# Mutations in a minibinder designed against ribosomal RNA small subunit methyltransferase E

The target was ribosomal RNA small subunit methyltransferase E from Chloracidobacterium.

Target sequence: MPGHRFYAPSENFTATSVQLAEDEAHHAVHVLRIRVGEVVTVFDGQGQVFQATVTEASKRGVRLALDAPLPALGESPLDLTLGVALLKADKFEWVIQKAVELGVTRIVPLVTRHVEPGLIRGASEKLERWSRISREATKQCGRGYLTPILPPQPVTDVLLSGGVKFFFTERQGNGWAAVVSRFPGHLPTVVALVGPEGGWSEDERQLAEAQGAHGITLGPRILRAETAAILAVGLLQTTFGDVAGQPL

Starting binder sequence: REARKRALRFEIRENQKGLDAVRKALERRRFNPGGMGEEEYHRKVDEDLAEIVAYAQRIKAAREELERLS

Predicted starting complex, target first:
Amino acid sequence: MPGHRFYAPSENFTATSVQLAEDEAHHAVHVLRIRVGEVVTVFDGQGQVFQATVTEASKRGVRLALDAPLPALGESPLDLTLGVALLKADKFEWVIQKAVELGVTRIVPLVTRHVEPGLIRGASEKLERWSRISREATKQCGRGYLTPILPPQPVTDVLLSGGVKFFFTERQGNGWAAVVSRFPGHLPTVVALVGPEGGWSEDERQLAEAQGAHGITLGPRILRAETAAILAVGLLQTTFGDVAGQPL
Amino acid sequence: REARKRALRFEIRENQKGLDAVRKALERRRFNPGGMGEEEYHRKVDEDLAEIVAYAQRIKAAREELERLS
């Protein structure tokens, strides 16, 4: 089995060594019980991955000697932004974890009409926590690049920006196959928009239409927001990304 | 014909300015609502959203007409 996998920011690396950050070092020593001499993997979240050997593992910290560069897992050829409305904490965090596993390029928390105001007020303070969740999911699934979680944005700003947008809606959307037929063979960049538990407002749907977003309704049953988010990413990665193996 | 195209481009620019102003006001309200009560907050958000949609629809219609004249 491969050894343990650790993250350190690029500034912690020298040509020959790396110091783990305090929280990563604490986990390594107290949970994983790593020992000096153990061979591990370390990555900087920006595409550099190394085989490394533990040279220090103590209360003072964990230091690794960099043995050799390793190839990073290739990223999906689809540049996929997941715009997902703010959800209750456990649901939103679950979406981050699963979207990272599915190869999403970046995540944008959305402010929409039907997001609870308390979630909006707290969102900026949660960015660091969300980034830690993304980092842990990146470690667990073996990606070499961290998935950024961007500052929360109003969905109206995203809809008014350029680019291809898939607007996932409970009502009045097209089927997946019908929308995909508009993109024979290739779609390199897309924004997927998924609403909150309360759905999109009528004005938000009308703005999406006016801006040329491709409205999609996922099947005949009402999906929970977190379910819709993961299905949307899965369909996009299967059709235009790397989940099905070869892109079209 | 060319006069109509110029009028449509002007209309698009003016509506875009209005849209941008409302969009910024809405963003400020959502992130800094102040002491506004819940009902008043939602009412103003709904008014701003409706106005953004109206601007976007006018811009779309003007762009479609401009394209037909090209």

All structures and changes in binding described here were predicted by computation, and none was measured.

(1) R23M was made in the starting design, the initial parent, where binder R23 lay against target D157 and formed a salt bridge with it. The variant was predicted to bind far less tightly. Methionine touched target D157 and L160 without the charge pairing, and binder E27 left target P154. A shift in the first helix may have mattered, so the loss could not be assigned to the salt bridge alone.

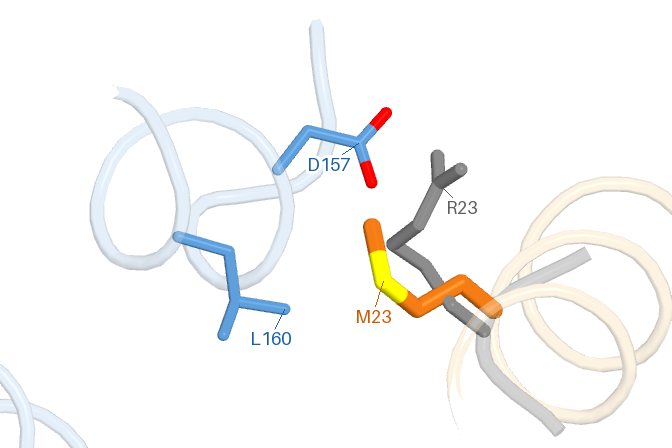
R23M beside target D157 and L160, with the old side chain gray, the new one orange and target residues blue. Throughout, dashed lines are the polar contacts of just the one model drawn; the text goes by what most predictions agree on, which may be fewer bonds.

(2) R23E+L49F replaced the same arginine and a second-helix leucine that rested on target R113 and D203. Following these mutations, modelled binding was much weaker. F49 reached target T156, D203, E204 and L207, while E23 touched target L160 and sat near the like-charged D157. Binder R30 and F31 both lost target V111. Charge repulsion or displacement by the larger ring could have been responsible.

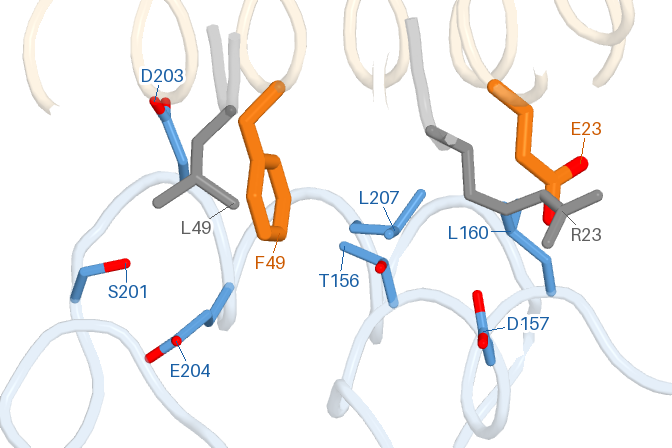
R23E+L49F with target T156, D157, L160, D203, E204 and L207.

(3) D46Y changed a second-helix aspartate that formed a salt bridge with target R113. Its computed effect on binding was strongly unfavorable. The binder could not be placed reliably on the target, leaving the new contacts unknown. An aromatic ring may have been too bulky for this polar site.

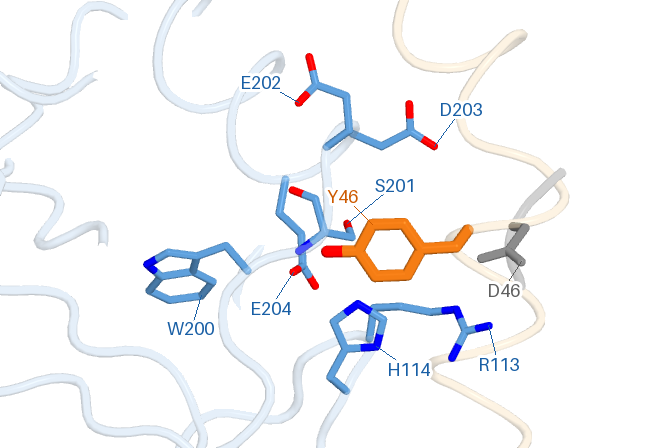
D46Y laid onto the parent's pose, near target R113, H114, S201 and D203.

(4) L49E put an acid in place of the leucine lying against target R113 and D203. This mutation greatly hurt predicted binding, and no dependable bound arrangement emerged. Although glutamate can pair with arginine, the loss of hydrophobic packing and the nearness of target D203 probably outweighed any such attraction.

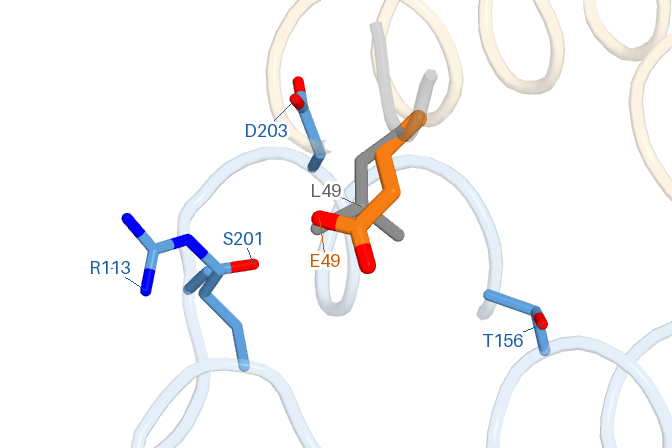
L49E with target R113, T156, S201 and D203.

(5) L49T substituted a smaller, polar residue for that leucine at target R113 and D203. Taken alone, it was expected to bind less tightly than the parent. Threonine kept only target D203. Binder H42 also lost its hydrogen bond to target R113, and binder E27 and F31 lost target P154 and I120, respectively. The reach of leucine apparently helped to seat both helices.

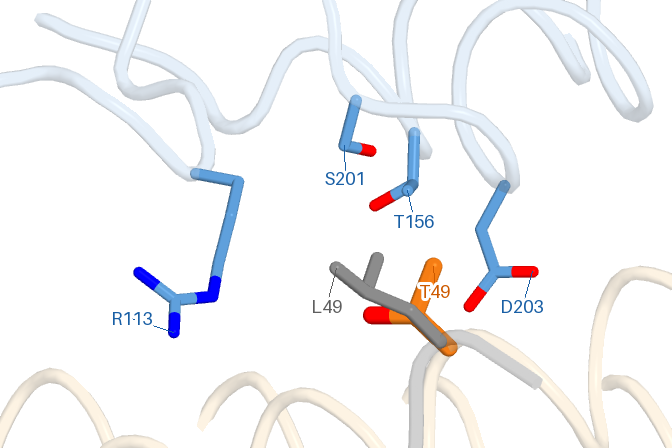
L49T with target R113, T156, S201 and D203.

(6) V53I enlarged a second-helix valine that contacted target D203 and L207. With this change, the binder was predicted to hold the target far less tightly, and its placement became uncertain. The site may have lacked room for even one more carbon, although no contacts were available to confirm this.

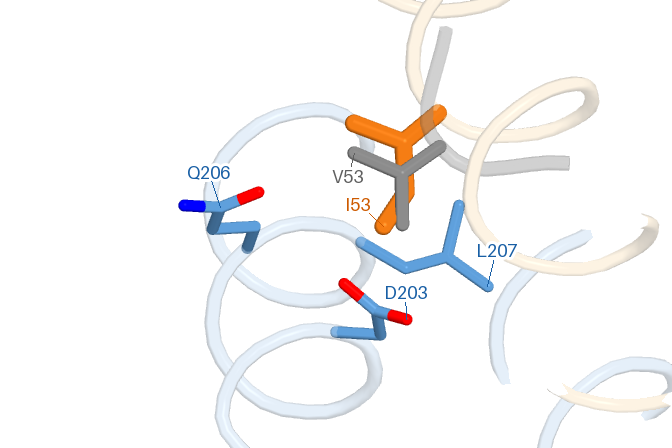
V53I with target D203, Q206 and L207.

(7) D46R+A50N altered the salt-bridge partner of target R113 and an alanine that only grazed target D203. The predicted effect was highly unfavorable, and the complex had no trustworthy model. Repulsion between R46 and target R113 was a plausible cause, but the part played by A50N was not separated.

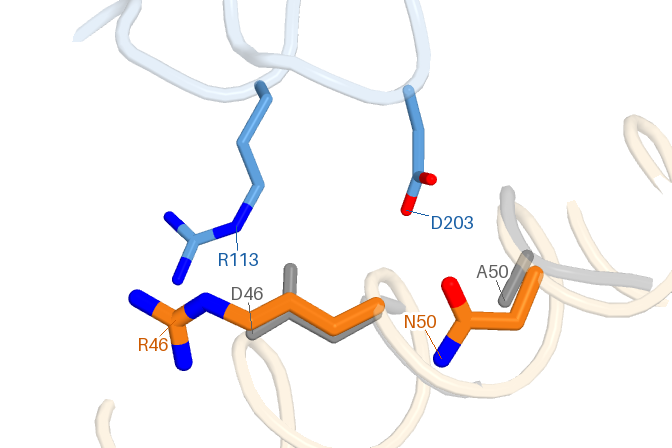
D46R+A50N superimposed on the parent's pose, with target R113 and D203.

(8) H42P+K60W changed two distant positions on the second helix. H42 had leaned on target R113 and hydrogen-bonded to it, and K60 had touched target A210. The pair severely hurt computed binding and left the binding mode unresolved. Proline, which lacks a backbone amide hydrogen, may have disturbed the helix, though the bulky tryptophan could also have interfered.

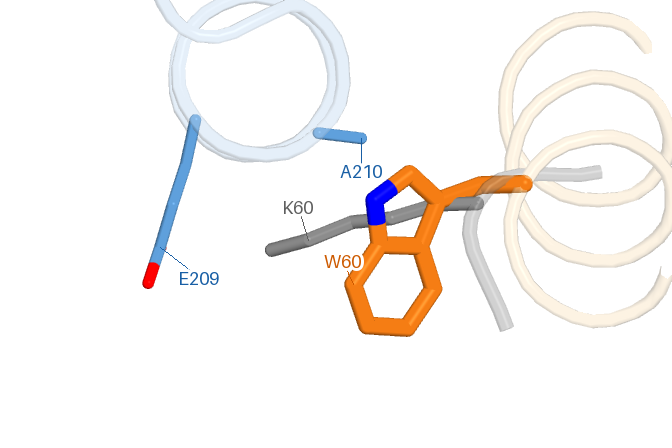
K60W with target E209 and A210.

(9) E27A+H42Y replaced a first-helix glutamate, which lay on target P154 near the like-charged D157, and the histidine bonded to target R113. The variant was predicted to bind more tightly and became the parent. A27 scarcely met target P154, while Y42 lay against target R113 and P117 without the former hydrogen bond. Binder R30 gained a hydrogen bond to the backbone of target T112, and binder F31 reached target P152. Relief of repulsion and ring packing against proline may each have helped, but neither mutation was tested alone.

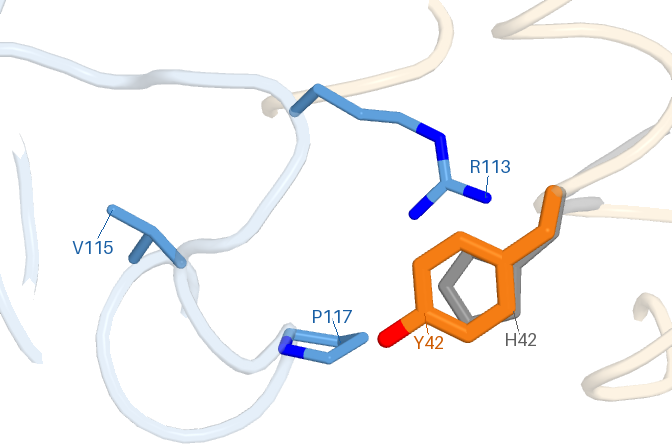
H42Y with target R113, V115 and P117.

(10) R30Y changed a first-helix arginine that touched target V111 and hydrogen-bonded to the backbone of target T112. Following this mutation, modelled binding was tighter, and Y30 was carried forward with A27 and Y42. Tyrosine gave up the hydrogen bond but covered target V111 and P154, and binder I52 gained target T156. An aromatic ring probably suited this nonpolar patch better than a flexible, charged side chain.

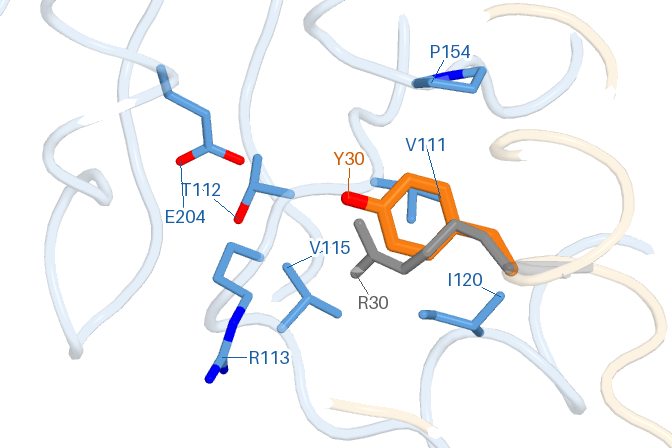
R30Y with target V111, T112, I120 and P154.

(11) R23Y+D46Q replaced two salt-bridging residues: R23, which paired with target D157 and now also touched L160, and D46, which paired with target R113. The computed effect was strongly unfavorable, with no reliable placement of the binder. Losing both charge pairs together, or accommodating the new side chains, may have been too costly.

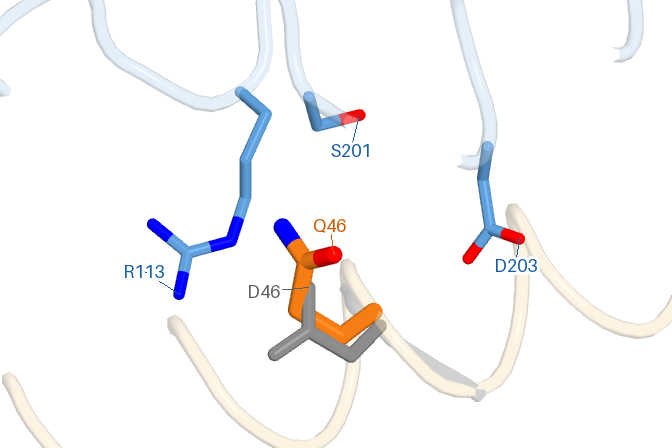
D46Q overlaid on the parent's pose, with target R113, S201 and D203.

(12) A27W+D46E enlarged the alanine at the edge of target P154 and lengthened the acid paired with target R113. The combination neither helped nor hurt predicted binding appreciably and was not retained. W27 rested on target P154 and E46 kept the salt bridge, while binder R23 lost its packing against target D157. Both positions seemed to accept the larger residues, although opposing effects could have cancelled.

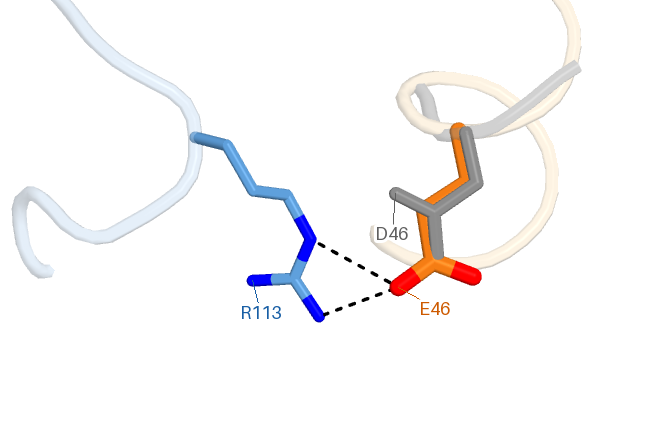
D46E with target R113.

(13) Y42F removed the hydroxyl from the ring lying on target R113 and P117. Taken alone, this variant was expected to bind about as tightly as the parent, which was kept. Phenylalanine preserved both contacts, suggesting that the ring mattered more than its hydroxyl.

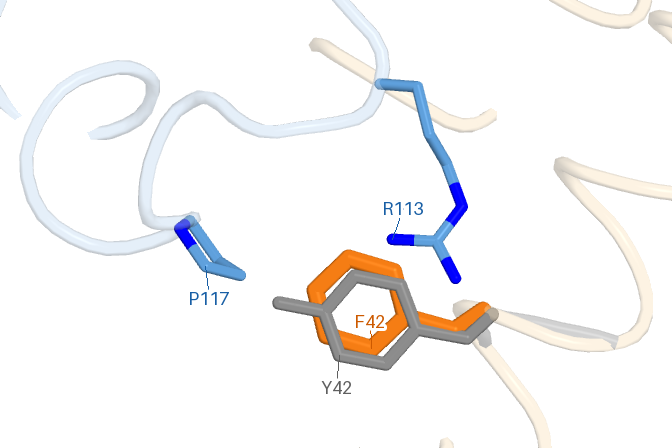
Y42F with target R113 and P117.

(14) K60R exchanged the lysine touching target A210 for another basic residue. After the exchange, predicted binding was about the same, and lysine stayed. Arginine made the same contact, presumably because either long side chain could offer nonpolar surface to the alanine.

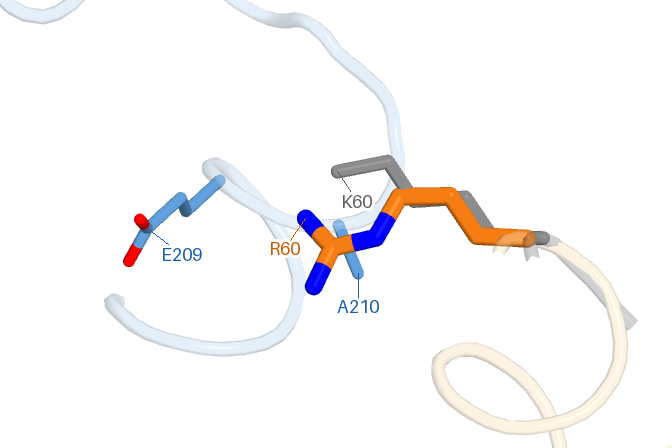
K60R with target E209 and A210.

(15) D46T placed a neutral residue where aspartate formed the salt bridge with target R113. The modelled effect was essentially null, and the parent was unchanged. Threonine hydrogen-bonded to target R113, binder V45 came against that arginine, and binder Y30 gained target T112. These contacts may have compensated, implying that a negative charge was not required here.

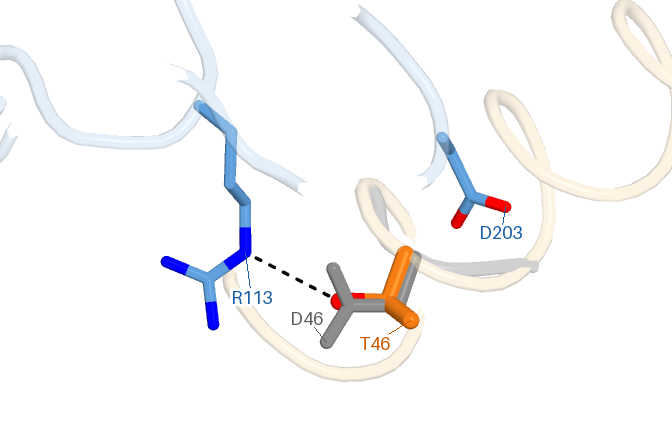
D46T with target R113 and D203.

(16) F31W enlarged a first-helix ring that sat among target V111, I120, P152 and P154. The mutation made little difference to computed binding and was not adopted. Tryptophan kept only target V111 and P152, but binder Y30 picked up target I120. The neighboring aromatics appeared able to share this hydrophobic patch in more than one way.

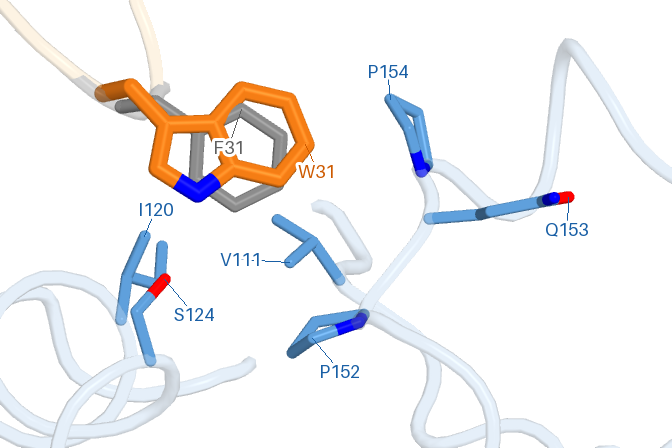
F31W with target V111, I120, P152 and P154.

(17) A25K changed a first-helix alanine that had no persistent contact with the target. The variant was predicted to bind about as tightly as the parent and did not replace it. Binder L26 gained target T156, but the lysine itself found no stable partner, which probably explained the indifference to its charge.

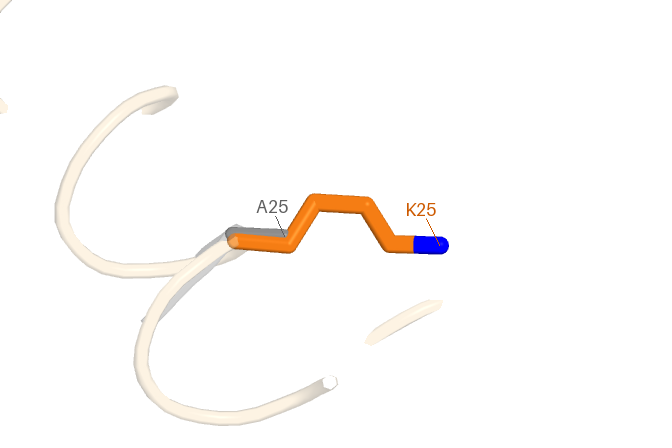
A25K, with no target residue near enough to be drawn.

(18) A21G+R23A changed an alanine without lasting target contacts and the arginine that touched target L160 and paired with D157. Following these mutations, expected binding was about the same, and the parent was kept. G21 remained off the interface, A23 only brushed target D157 and L160, and binder L26 gained target T156. The salt bridge thus seemed dispensable in this parent. The contacts did not explain why alanine was tolerated here when methionine had been so costly in the starting design.

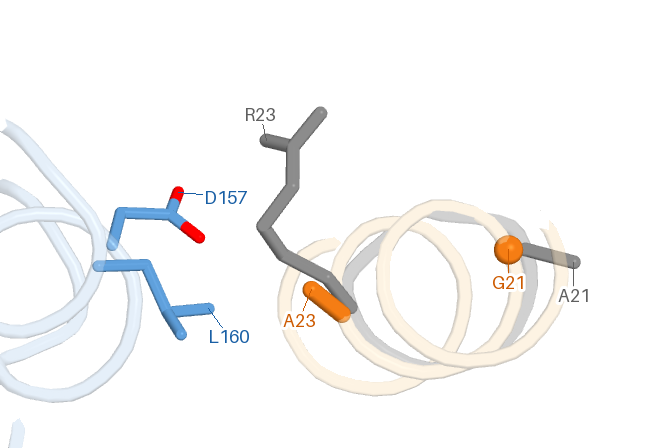
A21G+R23A with target D157 and L160.

The best design overall was variant 10, carrying E27A+R30Y+H42Y. It was predicted to bind far more tightly than the starting design, and its interface was modelled with confidence.

Final binder sequence: REARKRALRFEIRENQKGLDAVRKALARRYFNPGGMGEEEYYRKVDEDLAEIVAYAQRIKAAREELERLS

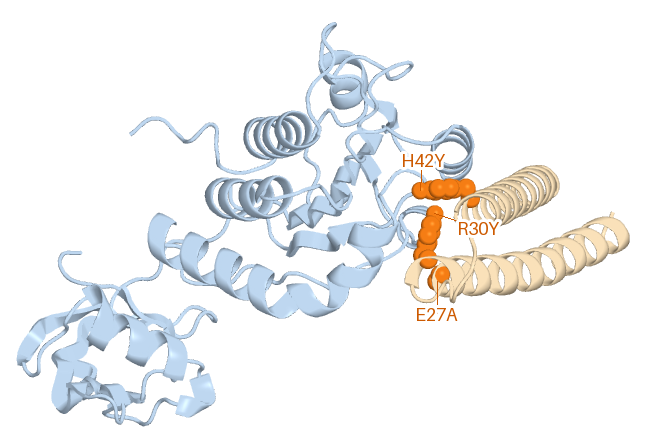
The whole final complex, with the target pale blue, the binder pale orange and side chains that differ from the start as orange spheres.

For this target, the predictions favored aromatic rings at binder positions 30 and 31, over the hydrophobic patch of target V111, I120, P152 and P154. They also favored tyrosine or phenylalanine at position 42, against target R113 and P117, in combination with an uncharged residue at position 27. Leucine at 49 and valine at 53, both beside target D203, were preferred to every replacement tried. Position 46 was best served by an acid or a small hydrogen-bonding residue facing target R113. Binder L19, Y41 and I52 added contacts with target L160, P117 and L207, respectively, but were never varied, and either lysine or arginine at 60 suited target A210.

The predictions disfavored polar or acidic residues at binder position 49, extra bulk at 53, tyrosine at 46 and methionine at 23, where arginine was retained and alanine was tolerated alongside A21G. Like charges facing target D157 or R113, and proline in the second helix, also appeared worth avoiding, although that evidence came only from paired mutations.